Interviewer: The target is a DUF1064 domain-containing protein, with this sequence: MNKLESEYAQRLEALKACGEIIWWSFESVKLRLADNTFYTPDFFVQRVDGSFEVHETKGFMRDDANVKLKVANEFFPWTFYLVRKEVGGFGWDIRKIGNKDF

The starting binder is: MSPEEAEYAEKINSAAEYLRRLLEEAGGDDPEAIEEAKREWRRIYQEMADWAERRGRELLRRRRQ

Predicted starting complex, target first:
């Protein structure tokens, strides 16, 4: 877990403590996109209403990671967020990746 | 991570792989197989959502007040 991911995990623990989410996990979910092609989300999160979310931190950018995120968003039925620290930063910029019929 | 949380992540992994295999078996040329896979995933997702909702209510009650 790198520095950015560790900082975001602290936010997720705070959300868990205040009852907004009930569970989160770091790199424990492995999604197969095609034969021999997998995507492991940074954070897999379950909110208190039961919905699942992926929170992908974006500190060190890799083009293949962005492609995998978009493909996973097309195949799997939960919400995908791209998470960055705000520039000049007191908070987090959390952006939802595309809408799905789910 | 607690053992309970690790078991939960494994259930999610199993469900995700099951959905992917059903979609893969459909090959994009069998609409009924694709729809069956989507129905099965919704069923599993709903079960997990129901569990999480009950768990969330318990956590709010304990903190309540």
């Amino acid at each position: 877990m790198n520095k950015l991911e560790s900082e975001y995990a602290q936010r997720l623990e705070a959300l868990k403590a205040c009852g907004e989410i009930i569970w989160w996990s770091f790199e424990s979910v492995k999604l197969r996109l095609a034969d021999n092609t997998f995507y492991t989300p940074d954070f897999f999160v379950q909110r208190v209403d039961g919905s699942f979310e992926v929170h992908e931190t974006k500190g060190f950018m890799r083009d293949d990671a962005n492609v995998k995120l978009k493909v996973a968003n097309e195949f799997f039925p939960w919400t995908f967020y791209l998470v960055r620290k705000e520039v000049g930063g007191f908070g987090w910029d959390i952006r939802k990746i595309g809408n799905k019929d789910f | 991570m607690s053992p309970e949380e690790a078991e939960y992540a494994e259930k999610i992994n199993s469900a995700a792989e099951y959905l992917r295999r059903l979609l893969e078996e459909a090959g994009g040329d069998d609409p009924e197989a694709i729809e069956e896979a989507k129905r099965e995933w919704r069923r599993i997702y709903q079960e997990m959502a129901d569990w999480a909702e009950r768990r969330g209510r318990e956590l709010l009650r304990r903190r309540r007040q």

Designer: All structures and outcomes here come from computation, with nothing measured.

Interviewer: The first step changes E to S at position 17, in the binder's first helix. What happens?

Designer: It is predicted to weaken binding. Neither version can be placed reliably on the target, so contacts offer no explanation. The starting design remains the template, the best so far, on which each step builds.

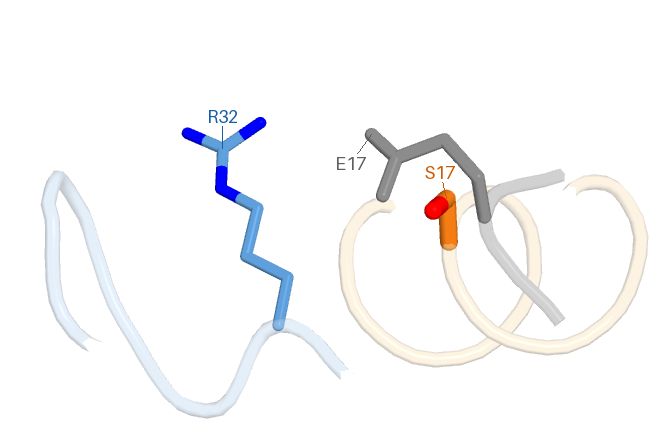
E to S at position 17 near target R32, with the old side chain gray, the new one orange and target residues blue. Only one of the repeated predictions is pictured each time, with dashes for its possible hydrogen bonds; the discussion ignores those that don't recur across predictions.

Interviewer: What about M to Q at position 1, Y to L at 8 and E to Y at 17?

Designer: This is expected to be a weaker binder. Position 1 is at the chain's loose end and the others are in the first helix, but their placement on the target stays uncertain. We keep the template.

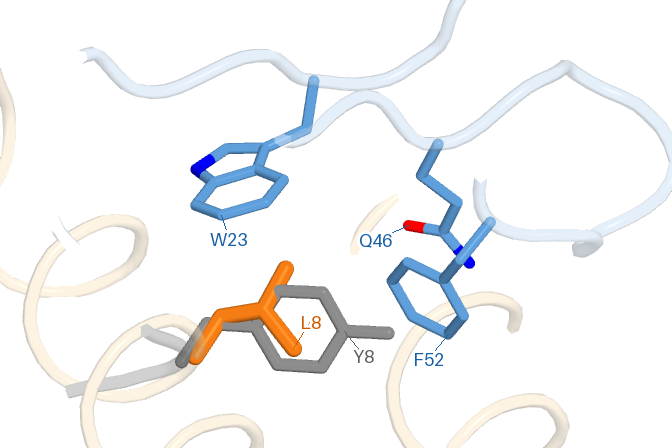
Y to L at position 8, with target W23, Q46 and F52.

Interviewer: And N to A at position 13, E to A at 17 and L to F at 23, all in the first helix?

Designer: The modelled interface deteriorates. There is still no dependable binding arrangement to interpret, and the edits are dropped.

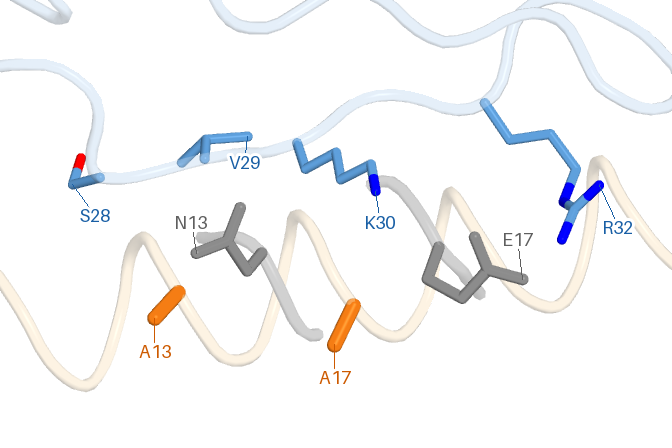
N to A at position 13 and E to A at 17, with target S28, V29, K30 and R32.

Interviewer: Next is A to V at position 9, in the same helix.

Designer: That is predicted to strengthen binding. The binder now takes up a defined position, with V9 resting against target W23 and S28. Valine's extra methyl groups plausibly fill space beside the tryptophan ring that alanine cannot reach. This becomes the template.

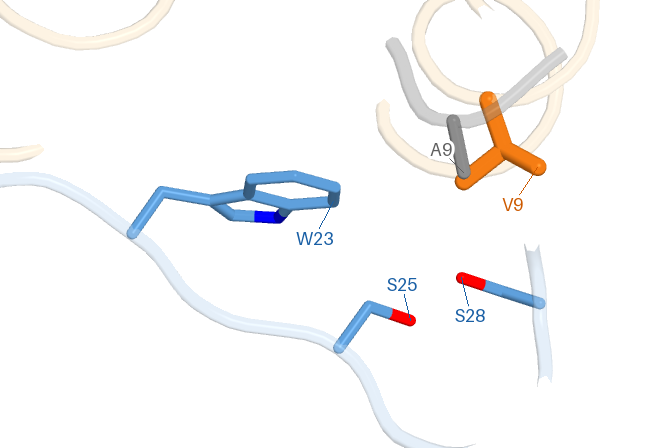
A to V at position 9, with target W23, S25 and S28.

Interviewer: Then Y to I at position 8, with I to R at 44 and E to A at 53 in the second helix?

Designer: The modelled interface improves, and all three carry forward. Binder Y8 lay against target W23 and hydrogen-bonded to Q46; I8 gives up that bond but touches both W23 and F52, a suitable setting for a nonpolar side chain. Position 44 makes no lasting contact either way, and 53 only grazes the target.

The binder also shifts. Its I12 and Y45 gain contact with target W78, and its L19 moves from P77 to F75. Binder R20 leaves F75, and E5 loses a hydrogen bond to target W23. No single edit can be credited.

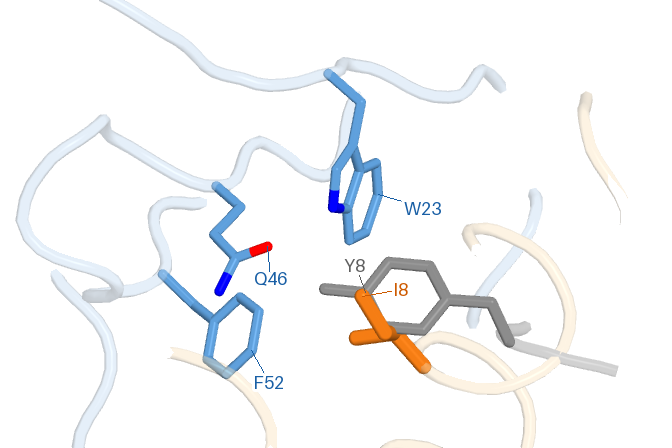
Y to I at position 8, with target W23, Q46 and F52.

Interviewer: How about E to R at position 5, K to R at 38 and A to V at 52?

Designer: This is expected to be a much weaker binder, and its placement becomes uncertain again. In the template, binder E5 touches target W23 and K38 touches F75, while A52 sits against target F52 with its backbone hydrogen-bonded to Q46. Valine might crowd that close approach, but either arginine could also be responsible. None is kept.

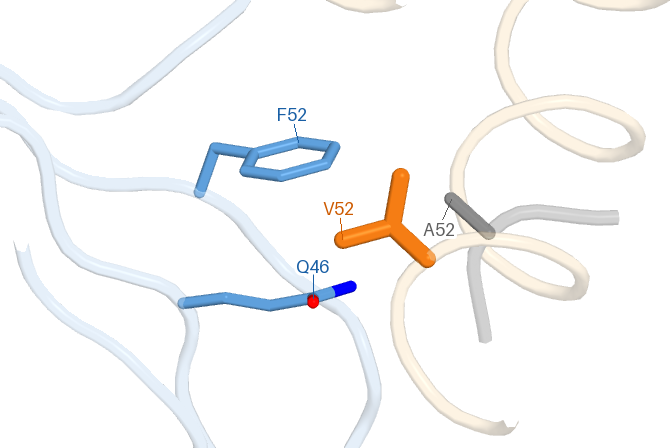
A to V at position 52, with target Q46 and F52.

Interviewer: What does G to L at position 28 do?

Designer: Predicted binding is essentially unchanged. This lies in the loop between the binder's helices, where neither residue holds a contact with the target. The template stays.

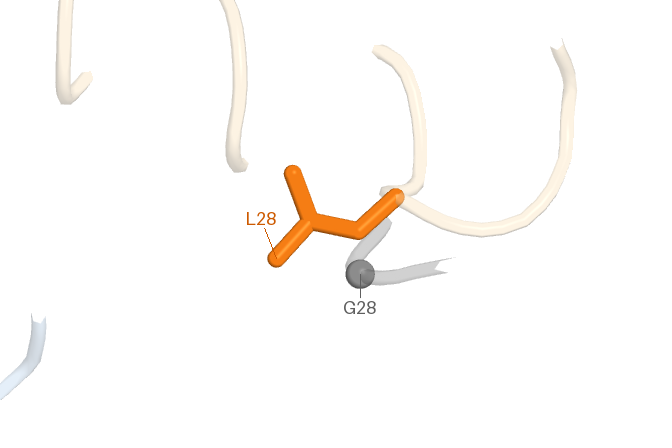
G to L at position 28, with no target residue near enough to draw.

Interviewer: Now L to I at position 19, E to Y at 24 and A to T at 53.

Designer: Together they are predicted to weaken binding sharply. Binder L19 touches target F75 and F76, whereas I19 touches F76 and F102. Tyrosine at 24 forfeits the salt bridge to target R32. T53 gains contact with target I22 and a hydrogen bond to Q46, but elsewhere binder E5 leaves W23 and I8 leaves F52. The lost charge pair and aromatic contacts may outweigh the gains, so we keep the template.

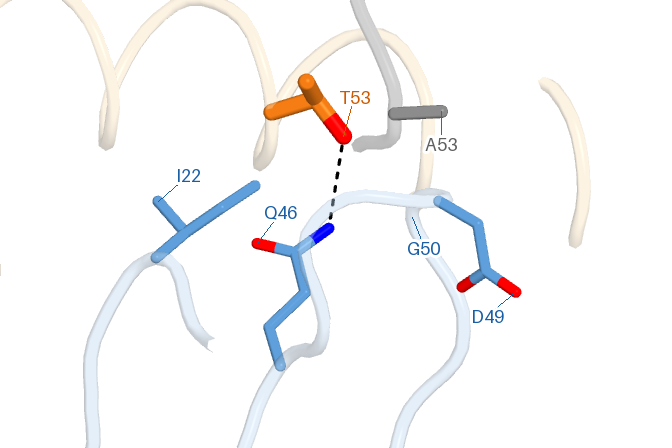
A to T at position 53, with target I22, Q46, D49 and G50.

Interviewer: And R to M at position 20 in the first helix, alone?

Designer: We get what is expected to be a stronger binder. Binder R20 lay against target R32, putting positive charges close together. Methionine keeps that contact without the charge and also reaches target L33 and F75. Less repulsion and better nonpolar contact probably explain the gain, even though binder Y45 loses some contact with W78. M20 joins the template.

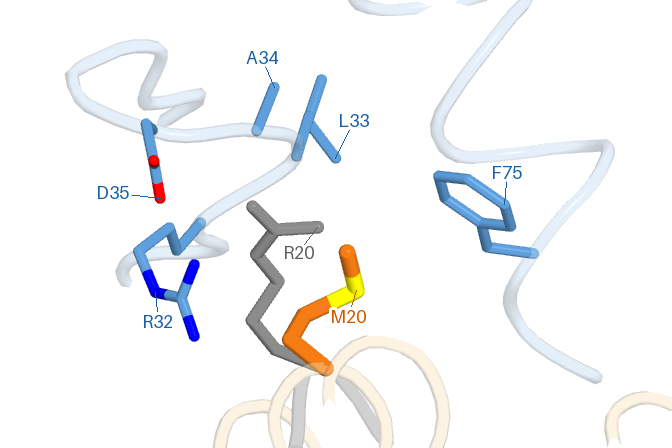
R to M at position 20, with target R32, L33, A34, D35 and F75.

Interviewer: What of E to R at position 35, M to T at 48 and R to V at 55?

Designer: The modelled interface improves, and all three are carried forward. They sit in the second helix and have no persistent contact with the target before or after, so the contacts do not explain this result.

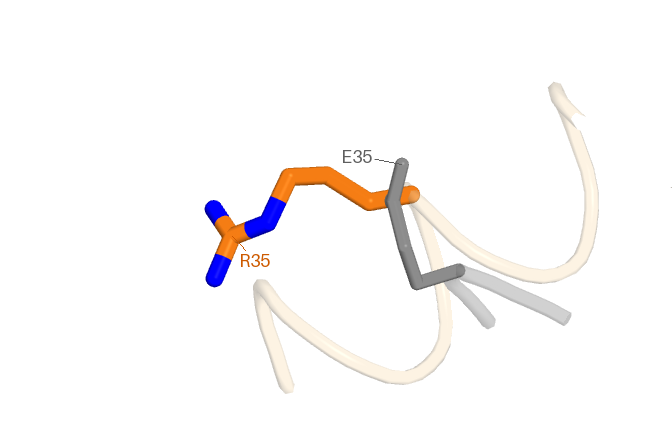
E to R at position 35, with no target residue near enough to draw.

Interviewer: Next come L to M at position 23, R to E at 42 and G to S at 56.

Designer: The modelled interface deteriorates badly. Binder position 23 still touches target F75, and 42 still touches F102. Where glycine only brushed the target, S56 presses against I22 and hydrogen-bonds to W23 and Q46. However, binder A52 loses its backbone bond to Q46, and R63 loses both its contact with target K16 and its bond to the I22 backbone. Serine may be displacing the second helix, though it is not tested alone. The template stands.

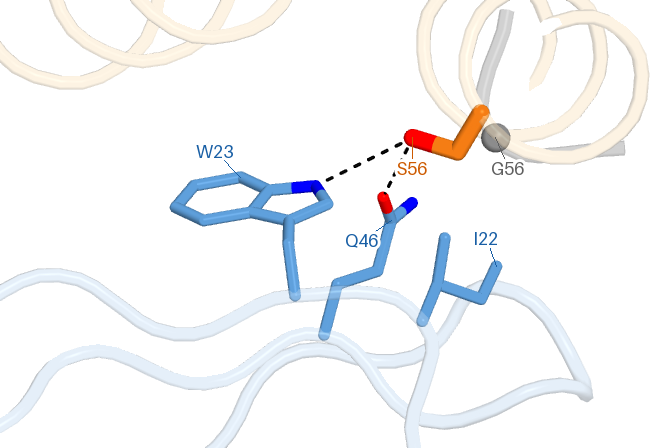
G to S at position 56, with target I22, W23 and Q46.

Interviewer: And M to F at position 20 with R to V at 42?

Designer: Predicted binding stays about level. Binder F20 keeps target R32 and L33 but exchanges F75 and F76 for A34 and D35, while V42 still meets F102. Binder E17 gains contact with R32 as E24 loses its salt bridge there. These changes may cancel out, and neither edit is adopted.

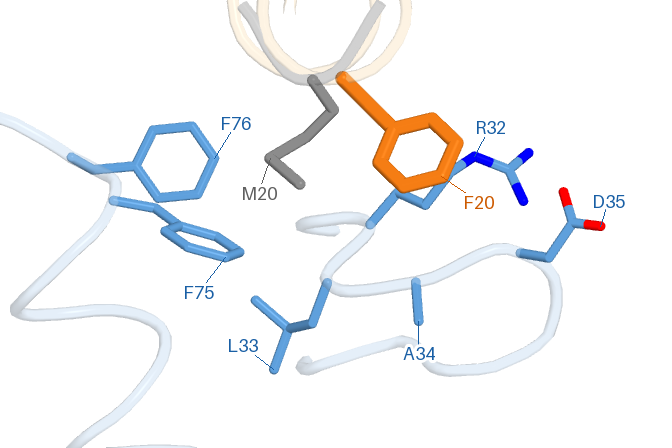
M to F at position 20, with target R32, L33, A34, D35, F75 and F76.

Interviewer: What about L to F at position 23 by itself?

Designer: It makes no appreciable difference to predicted binding. Both side chains rest on target F75, so leucine seems to supply enough nonpolar surface already. Binder K38 gains a hydrogen bond to the target D101 backbone without evident benefit. L23 stays.

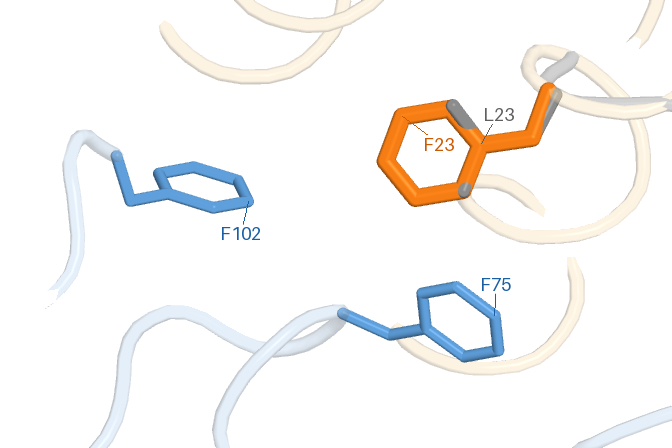
L to F at position 23, with target F75 and F102.

Interviewer: Then E to M at position 5, E to A at 17 and L to T at 60?

Designer: That is expected to be a far weaker binder. M5 keeps the contact with target W23, but A17 cannot make glutamate's salt bridge to R32. In the second helix, L60 lay against target V48, while the shorter, more polar T60 merely skims I22. Either loss could matter, and the edits are discarded.

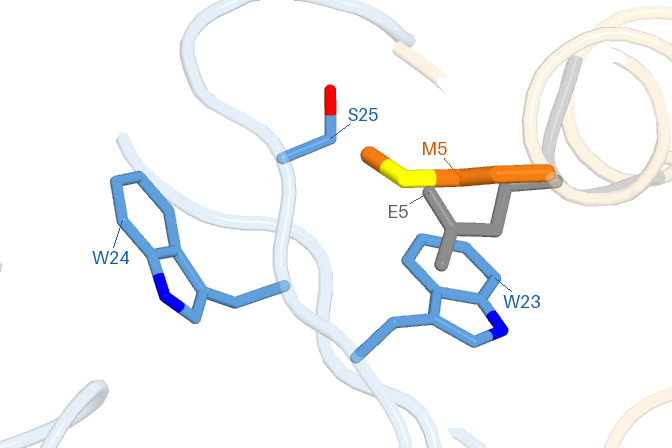
E to M at position 5, with target W23, W24 and S25.

Interviewer: How do A to F at position 16 and E to I at 17 fare?

Designer: They are predicted to weaken binding greatly. Binder A16 touches target F76, and phenylalanine extends to L31 and R32 as well. But I17 has no salt bridge to R32, and binder M20 loses L33 and F75. The ring may push its neighbor away, compounding the missing charge pair. We keep the template.

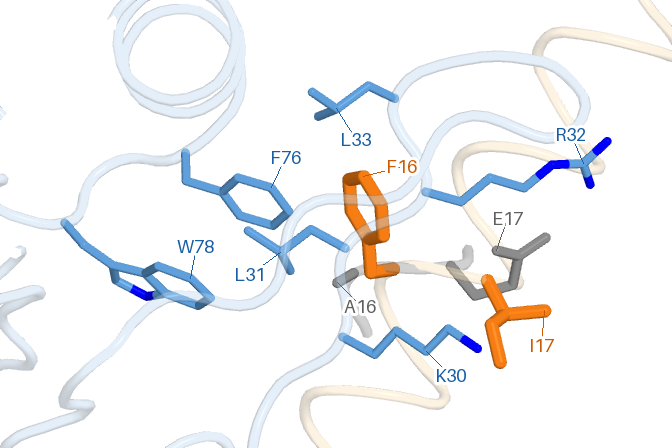
A to F at position 16 and E to I at 17, with target K30, L31, R32, L33, F76 and W78.

Interviewer: And L to E at position 19?

Designer: The modelled interface deteriorates. Leucine lies against target F76, whereas glutamate hardly reaches F75 or F76. A charged group probably suits this aromatic patch poorly, and a new contact between binder W41 and F76 does not make up for it. L19 stays.

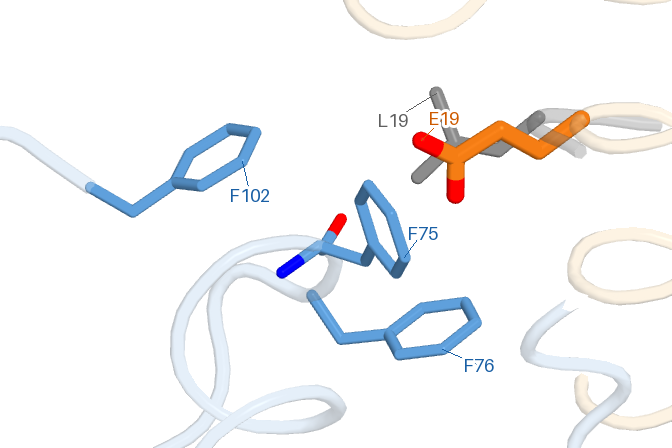
L to E at position 19, with target F75, F76 and F102.

Interviewer: What about R to T at position 21 and K to F at 38?

Designer: The pair is predicted to strengthen binding and enters the template. Binder position 21 only grazes target R32 in either form. In the second helix, K38 touched target F102, while F38 settles against F75, and binder W41 gains F76. Clustering aromatic rings is a plausible benefit, but so is removing a positive charge near R32, and the two are not separated.

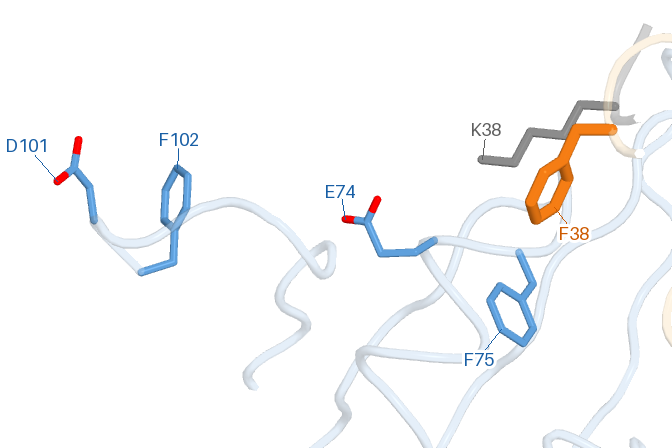
K to F at position 38, with target E74, F75, D101 and F102.

Interviewer: Now N to F at position 13, M to V at 20 and A to H at 53.

Designer: A much weaker binder is expected. Binder N13 hydrogen-bonds to the backbone of target S28 and K30; F13 replaces these bonds with contacts to V29, L31, P41, F44 and W78. V20 no longer reaches F75, and H53 bonds to the target D49 backbone. Elsewhere, binder I12 leaves V29, F38 leaves F75 and E17 loses its R32 salt bridge. The added contacts seem to come at the expense of the existing fit, so the edits are dropped.

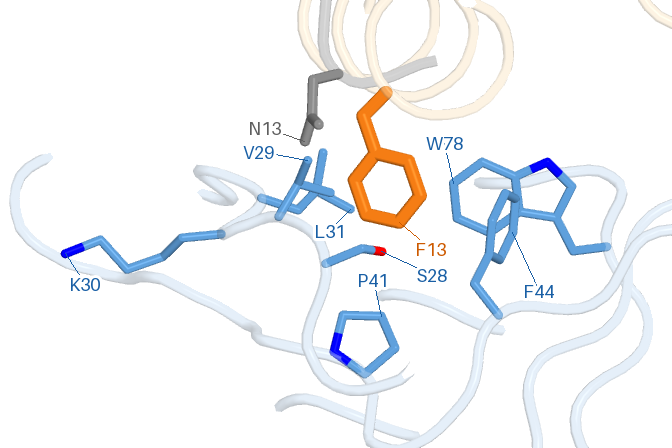
N to F at position 13, with target S28, V29, K30, L31, P41, F44 and W78.

Interviewer: Which design is best overall?

Designer: The template that gained T21 and F38, which also carries I8, V9, M20, R35, R44, T48, A53 and V55. It is expected to be a far stronger binder than the start, and its interface is modelled with confidence. Its sequence is: MSPEEAEIVEKINSAAEYLMTLLEEAGGDDPEAIREAFREWRRRYQETADWAARVGRELLRRRRQ

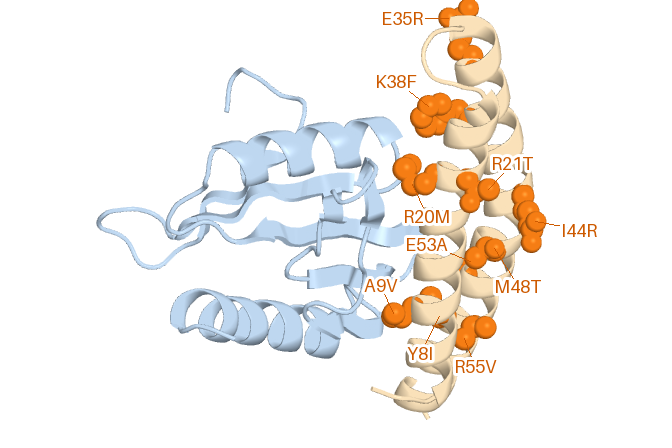
The whole final complex, with the target pale blue, the binder pale orange and side chains that differ from the start as orange spheres.

Interviewer: So what does this target want from a binder?

Designer: The predictions favor nonpolar side chains over its aromatic patches. Binder I8 and V9 cover target W23, and I12 meets V29, F44, F52 and W78. Binder A16, L19, M20, F38 and W41 gather around target F75 and F76, while L59 and L60 meet I22 and V48. Single edits give the clearest support to valine at 9, an uncharged side chain such as methionine at 20, and leucine over glutamate at 19.

They also favor keeping the polar partners: binder E17 and E24 for target R32, N13 for the S28 and K30 backbone, Y45 for W78, and R63 for the I21 and I22 backbone.

They disfavor a positive charge at binder position 20 and a negative one at 19. Larger side chains at 13, 16, 52 and 56 also look risky, although that evidence comes only from combined edits. In these models, extra contacts are a poor trade when they disturb the ones already in place.